# Fitting a helical minibinder to a bacterial NTF2 domain

This site on a bacterial NTF2 domain-containing protein poses a mixed chemical problem. It presents nonpolar side chains, charged groups and glycine-containing loops with exposed backbone. A binder has to cover the oily parts without stranding polar groups away from water.

Target sequence: MIDFDSAKAACEAYVRCLTESDLEALLDLFADDAAIEDPVGTDWREGKEVLRAFYAEACQGVAKAELTGNPRVAGNEVAFPFNVTAGAPGQQVVINIIDIFKFNEDGKIATMRAFWGPNNMAS

The starting binder has 67 residues and meets the target mainly through two helices: MFSKEDIKRTMHFLRFFFKLAGEGWMKDVALFFLRLWRSEFKKEGESKEAKEAVEEIEEMIEKLESQ

In silico complex, binder last:
Amino acid sequence: MIDFDSAKAACEAYVRCLTESDLEALLDLFADDAAIEDPVGTDWREGKEVLRAFYAEACQGVAKAELTGNPRVAGNEVAFPFNVTAGAPGQQVVINIIDIFKFNEDGKIATMRAFWGPNNMAS
Amino acid sequence: MFSKEDIKRTMHFLRFFFKLAGEGWMKDVALFFLRLWRSEFKKEGESKEAKEAVEEIEEMIEKLESQ
């Protein structure tokens, strides 16, 4: 079971690292064998090297990521809402996302699922 | 006028969606943004960075449309 302050800190670090394009700090949140489903409904991506490739592109394309509500913690999982802003000034898109992190016993993200789709995108 | 940084960030966004583009709605979204930014970068005239971005965008569009 993860405590609220630790789970919230992970959510805050995740959006901060996306905003700052801090790829190594972002990857350090994840377990070595972590997996992500992003968006939900697509193939899982497994392992730190695969996550590195995914987030390298994502971090460089994001202008800003920010929490839009308080994280919700239950058991060893946290669900949190955040927005990603991408593109250039004058032609940006905002994506409304809910992520779920499941933590392992070391407090690292073992799995992540990102809930977003076409109805969650606005320009 | 788009800065080099604006173009670079936008191209990373487009590549991200291009990699996600499978069938259905993700392909449609990818094509929408690719066509949008092709149009925007063509307005930049003789910018080397904008011209290179347009060339890459056109390659991505061609690949998605041939699927």

All structures and binding effects described here are computed predictions rather than measurements. Each candidate carries one mutation of the parent, the best binder so far.

## 1. Phenylalanine 33 to leucine

Q: Binder Phe33, in helix 2, rests against target Val93 and Met121. Should a leucine candidate get priority when choosing binders to make?

A: Yes, predicted binding rises, and it becomes the parent. Leucine keeps both partners, while binder Phe13, Leu36 and Trp37 gain contact with target Gly61, Gln91 and Val93, respectively. The smaller side chain may let its neighbours settle closer.

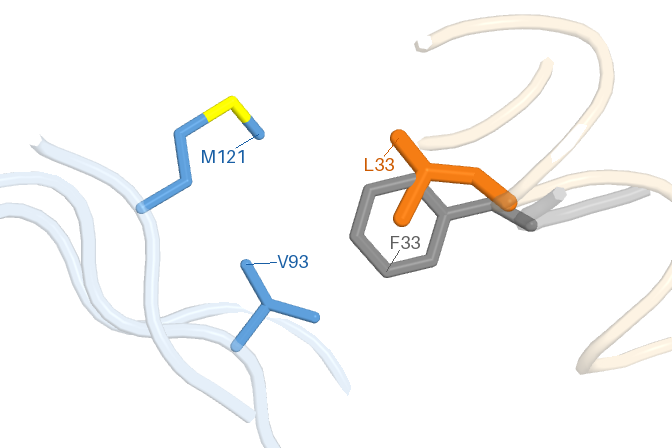
Phenylalanine 33 (gray) to leucine (orange), with target Val93 and Met121 in blue. Each close-up shows one of several predicted models, with close polar atoms joined by dashes; some don't hold up in repeat predictions, and the text doesn't count them.

## 2. Arginine 9 to tyrosine

Q: Binder Arg9, in helix 1, lies along target Gly61, Val62 and Ala63 and hydrogen-bonds to the Gly87 backbone. What is expected with tyrosine?

A: Binding is likely much impaired relative to the parent. No reliable bound arrangement emerges. A rigid ring probably cannot follow arginine's long, flexible path.

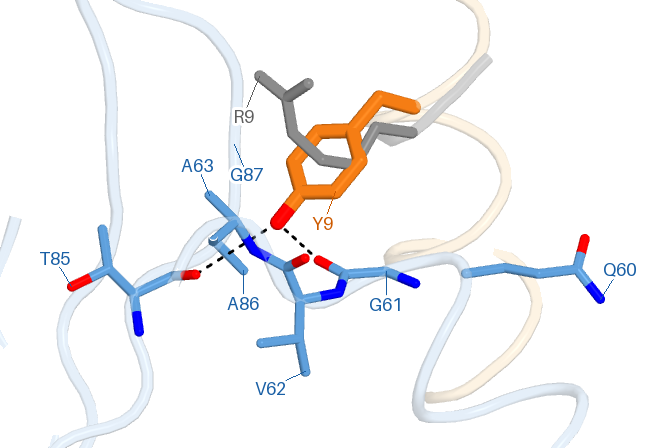
Arginine 9 to tyrosine, with target Gly61, Val62, Ala63 and Gly87.

## 3. Phenylalanine 17 to tryptophan

Q: Binder Phe17, in helix 1, touches target Ile95, Trp116 and Met121. How does a tryptophan candidate fare against the parent?

A: It is predicted to fare far worse. Tryptophan keeps Trp116 and Met121 but loses Ile95, and binder Trp37 loses target Val93. The larger ring seems the wrong shape for this nonpolar patch.

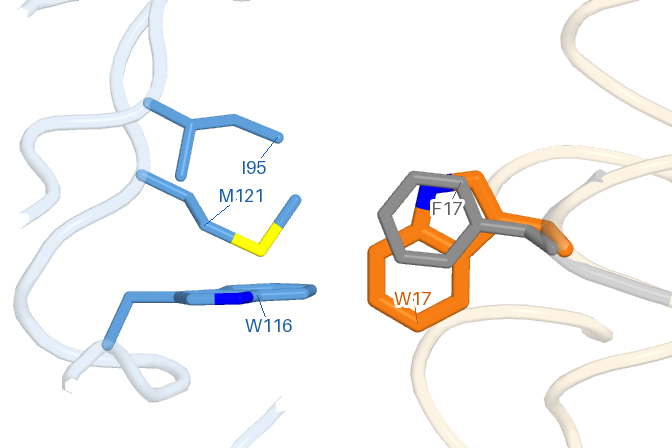
Phenylalanine 17 to tryptophan, with target Ile95, Trp116 and Met121.

## 4. Phenylalanine 17 to aspartate

Q: Would aspartate in place of binder Phe17, against target Ile95, Trp116 and Met121, make the candidate bind less well than the parent?

A: Yes, far less well in the prediction, with no trustworthy placement on the target. Burying a charge among these nonpolar side chains would presumably be costly.

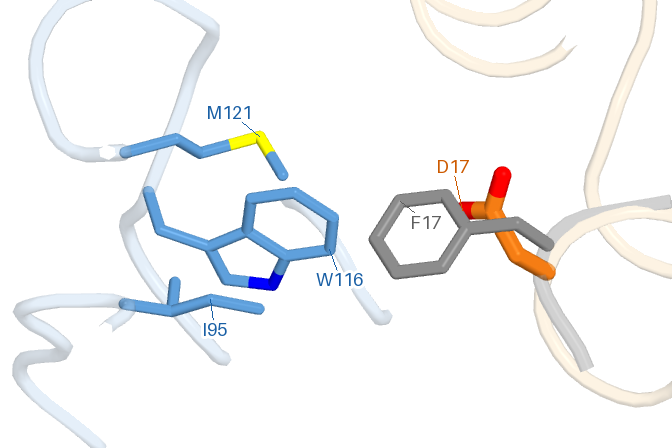
Phenylalanine 17 to aspartate, laid onto the parent's pose, with target Ile95, Trp116 and Met121.

## 5. Aspartate 6 to methionine

Q: Binder Asp6, in helix 1, touches Ala88 in a target loop. Does methionine here deserve priority?

A: No, predicted binding falls sharply. The modelled complex is too uncertain for its contacts to explain why.

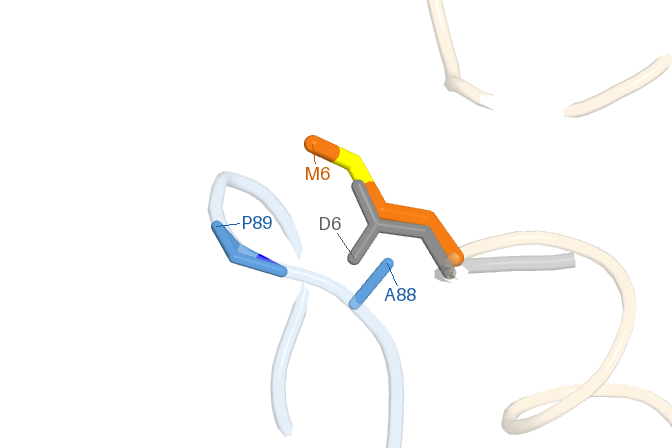
Aspartate 6 to methionine, with target Ala88 and Pro89.

## 6. Arginine 9 to methionine

Q: Binder Arg9 spans target Gly61 to Ala63 and bonds to the Gly87 backbone. What outcome is expected with methionine?

A: Binding is likely impaired. Methionine still touches Gly61 and Ala63 but loses Val62 and the hydrogen bond, and binder Trp37 loses target Val93. A flexible chain apparently imitates arginine better than tyrosine does, but lacks its reach and charged tip.

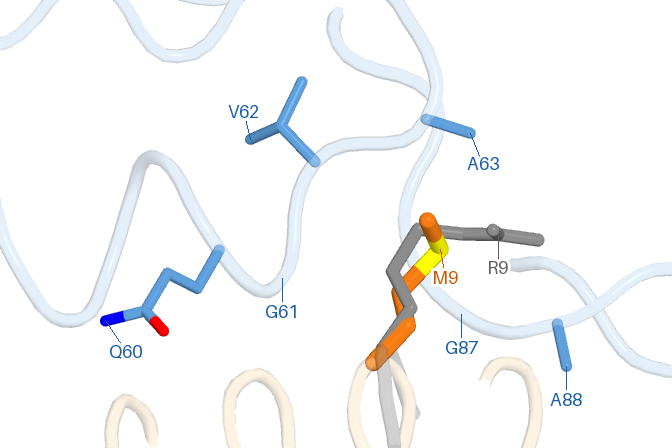
Arginine 9 to methionine, with target Gly61, Val62, Ala63 and Gly87.

## 7. Phenylalanine 2 to glutamine

Q: Binder Phe2, in the loop before helix 1, leans on target Ala88. How does a glutamine candidate compare with the parent?

A: It is predicted to fare far worse, and its position on the target is unresolved. The target loop may need a broad aromatic face here.

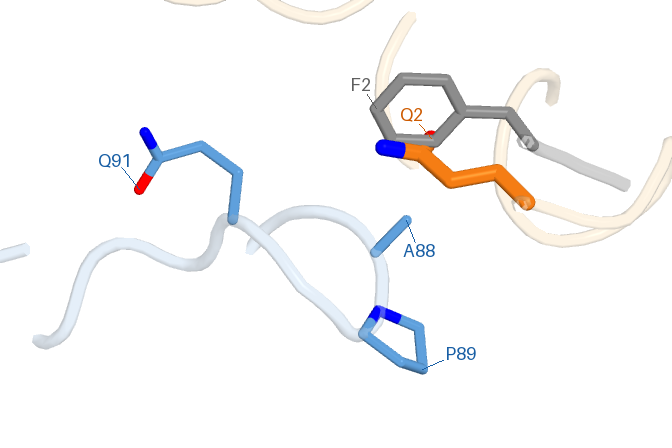
Phenylalanine 2 to glutamine, with target Ala88, Pro89 and Gln91.

## 8. Tryptophan 25 to valine

Q: Binder Trp25, in helix 2, covers target Pro39, Trp116, Gly117 and Pro118. Would a valine candidate bind less well?

A: Yes, computed binding is far weaker. Valine reaches only Pro118. Binder Phe2 gains target Gln91, but binder Arg9, Phe17 and Leu36 lose target Ala63, Met121 and Gln91, respectively. The large ring probably anchors this end of the interface.

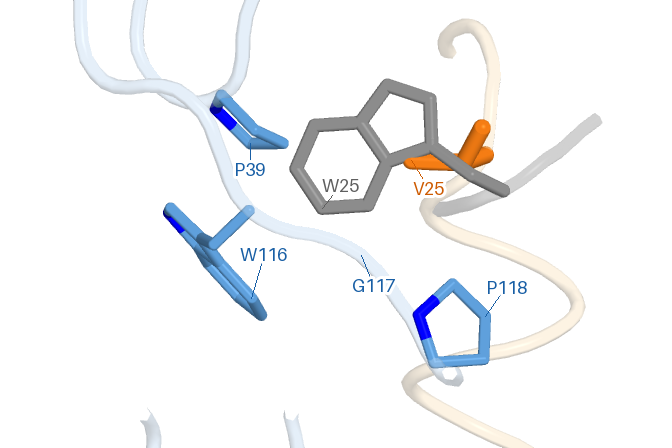
Tryptophan 25 to valine, with the parent laid onto the new pose beside target Pro39, Trp116, Gly117 and Pro118.

## 9. Tryptophan 37 to leucine

Q: Binder Trp37, in helix 2, contacts target Gly87, Gln91 and Val93. Should leucine here be prioritized?

A: No, predicted binding drops steeply, and no dependable complex emerges. Leucine may lack both the reach and the hydrogen-bonding ability to engage this loop.

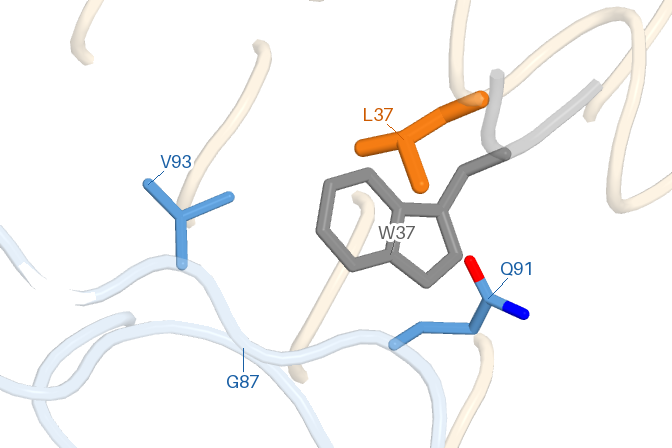
Tryptophan 37 to leucine, with target Gly87, Gln91 and Val93.

## 10. Phenylalanine 2 to tyrosine

Q: Binder Phe2 sits against target Ala88. What is expected when tyrosine adds a hydroxyl to the ring?

A: Binding is likely improved, and this candidate becomes the parent. Tyrosine keeps Ala88, and binder Met26 gains target Thr42. Keeping the ring probably preserves the packing, although the local contacts do not explain the gain.

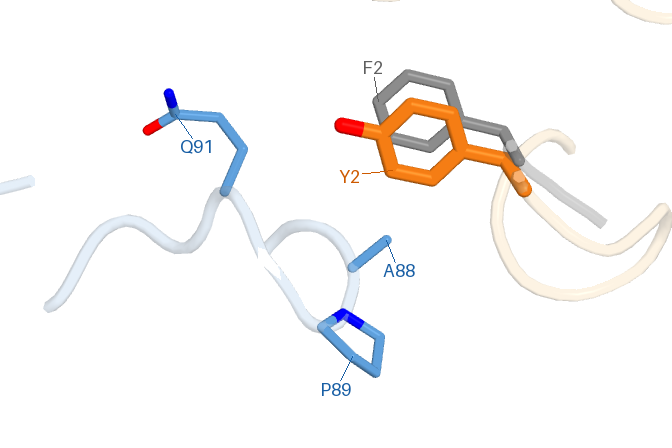
Phenylalanine 2 to tyrosine, with target Ala88, Pro89 and Gln91.

## 11. Aspartate 6 to methionine

Q: In the new parent, binder Asp6 still touches target Ala88. How does methionine fare in this setting?

A: It is predicted to fare far worse, even though it touches target Ala88 and Pro89, and binder Leu33 renews contact with target Met121. The contacts do not explain the loss. A small polar residue may suit this spot better.

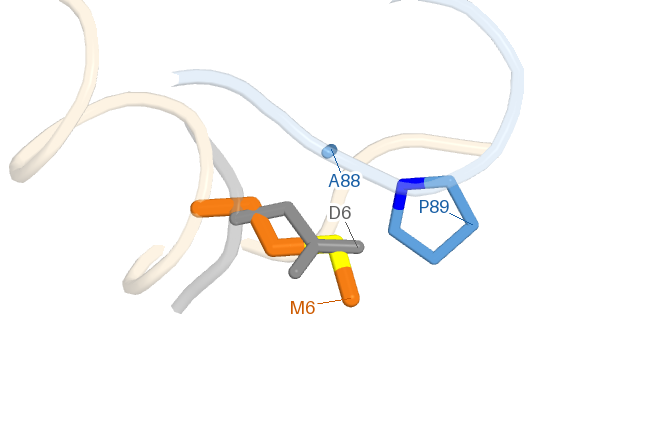
Aspartate 6 to methionine, beside target Ala88 and Pro89.

## 12. Tryptophan 37 to threonine

Q: Binder Trp37 still meets target Gly87, Gln91 and Val93. Would a threonine candidate bind less well than the parent?

A: Yes, it is expected to bind less well. Threonine makes no lasting contact, probably because it is too short. Binder Asp6 shifts from target Ala88 to Pro89, binder Thr10 gains a hydrogen bond to the Ala88 backbone, and binder Phe13 loses target Ile95.

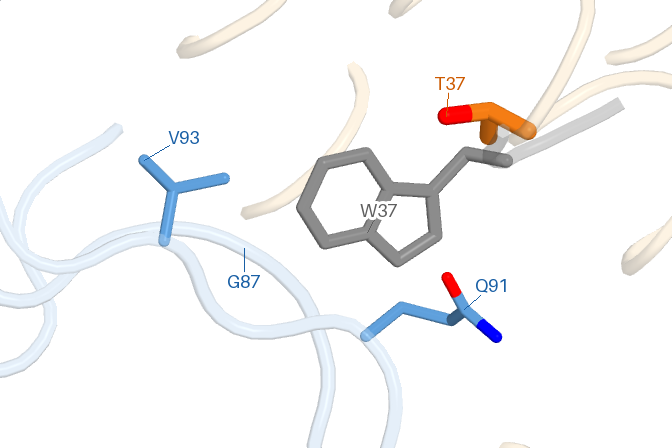
Tryptophan 37 to threonine, with target Gly87, Gln91 and Val93.

## 13. Phenylalanine 13 to valine

Q: Binder Phe13, in helix 1, bridges target Gly61, Ala86, Val93 and Ile95. Is valine worth prioritizing?

A: No, predicted binding falls. Valine keeps only Gly61 and Ala86, and binder Phe17 also loses Ile95. Binder Arg9 trades target Val62 and Ala63 for packing against Gly87. Valine seems too small to span this nonpolar surface.

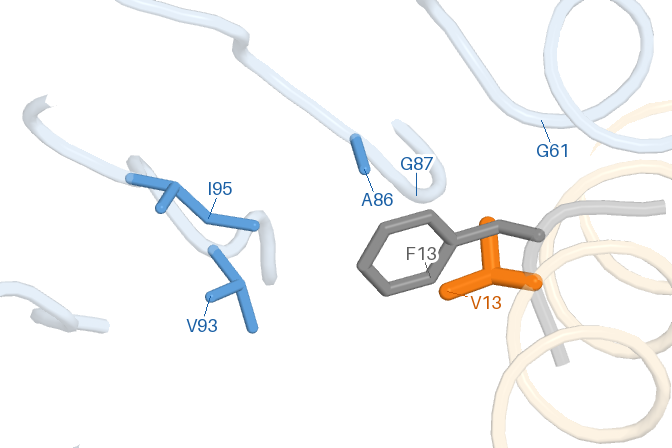
Phenylalanine 13 to valine, with target Gly61, Ala86, Val93 and Ile95.

## 14. Tryptophan 37 to glutamine

Q: Binder Trp37 lies against target Gly87, Gln91 and Val93. What is the expected outcome with glutamine?

A: Binding is likely improved, and this candidate becomes the parent. Glutamine touches Gly87 and hydrogen-bonds to the backbone of target Ala88 and Gln91. Binder Tyr2 gains target Pro89 and a hydrogen bond to the Gly90 backbone, while binder Asp6 moves from Ala88 to Pro89. Binder Phe13 and Met26 lose target Ile95 and Thr42, respectively. Glutamine probably suits the exposed backbone by combining the polarity leucine lacks with the reach threonine lacks.

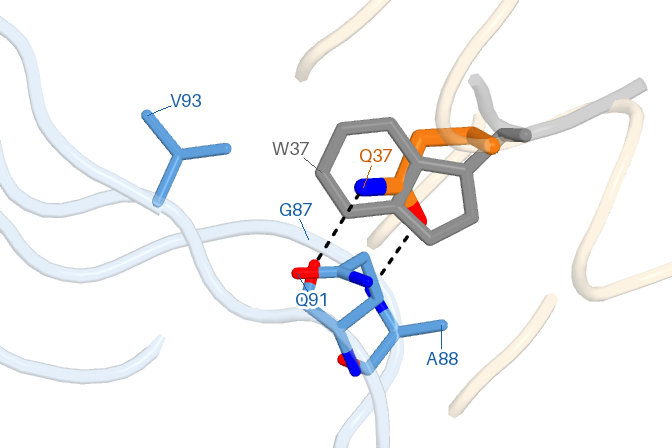
Tryptophan 37 to glutamine, with target Gly87, Ala88, Gln91 and Val93.

## 15. Phenylalanine 17 to methionine

Q: Binder Phe17 nestles against target Ile95, Trp116 and Met121. How does a methionine candidate fare?

A: It is predicted to fare far worse. Methionine keeps only Trp116. Binder Tyr2 loses target Pro89 and its bond to Gly90, and binder Asp6 returns from Pro89 to Ala88. Together with tryptophan and aspartate, this suggests that the patch needs phenylalanine's shape as well as its oiliness.

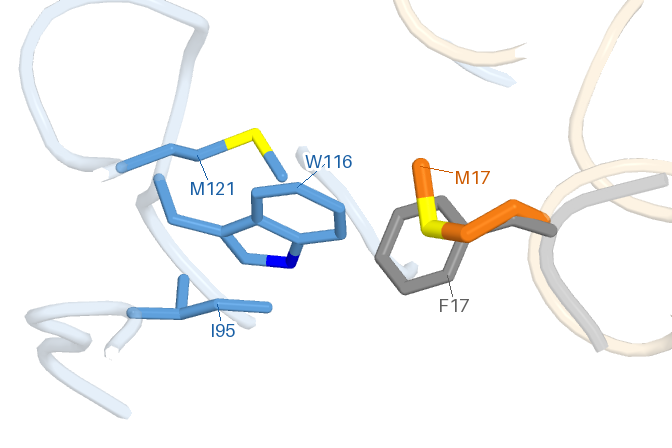
Phenylalanine 17 to methionine, with target Ile95, Trp116 and Met121.

## 16. Threonine 10 to leucine

Q: Binder Thr10, in helix 1, touches target Gly87 and hydrogen-bonds to the Ala88 backbone. Would a leucine candidate bind less well?

A: Yes, modelled binding is far weaker. Leucine touches both residues but loses the bond. Binder Tyr2 leaves target Ala88, Pro89 and its Gly90 bond for Gln91. Binder Asp6 gains Ala88, and binder Arg9 bonds to the backbone of target Val62. Replacing a hydroxyl with nonpolar bulk probably disturbs the fit around the loop.

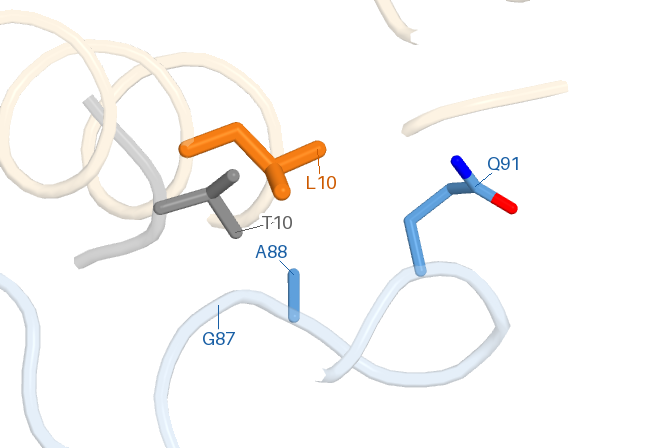
Threonine 10 to leucine, with target Gly87, Ala88 and Gln91.

## What this target wants from a binder

The best design is candidate 14, predicted to bind far better than the start, with a confidently modelled interface. It combines phenylalanine 33 to leucine, phenylalanine 2 to tyrosine and tryptophan 37 to glutamine.

Final sequence: MYSKEDIKRTMHFLRFFFKLAGEGWMKDVALFLLRLQRSEFKKEGESKEAKEAVEEIEEMIEKLESQ

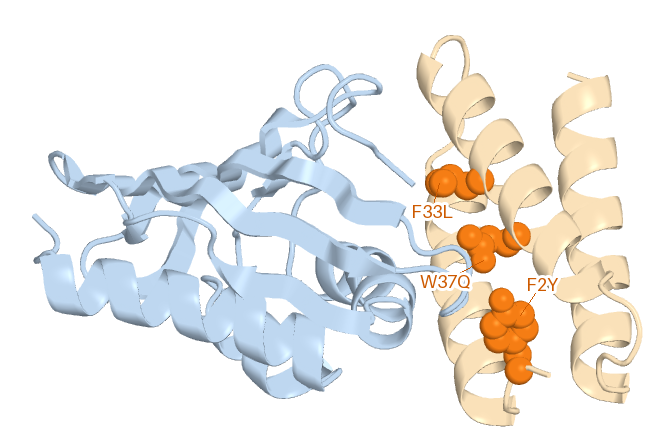
The final complex, with the target pale blue, the binder pale orange and side chains that differ from the start as orange spheres.

The predictions favor fitted nonpolar side chains across the target's oily surface. Binder Phe13 covers target Gly61 and Ala86, binder Phe17 meets Ile95, Trp116 and Met121, and binder Trp25 spreads over Pro39 and Trp116 to Pro118. At binder position 33, leucine is preferred to phenylalanine.

Around the target loop from Gly87 to Gln91, they favor side chains that can hydrogen-bond to backbone: binder Thr10, Gln37 and the aromatic Tyr2, with Asp6 and Arg9 kept nearby. Binder Phe16 on target Phe54, and binder His12 and Lys19 at target Glu57, also belong to the interface but remain untested.

The predictions argue against shrinking the rings at binder positions 13 and 25, replacing Phe17, removing the ring at 2, putting leucine or threonine at 37, or trading the polar residues at 6, 9 and 10 for more hydrophobic ones.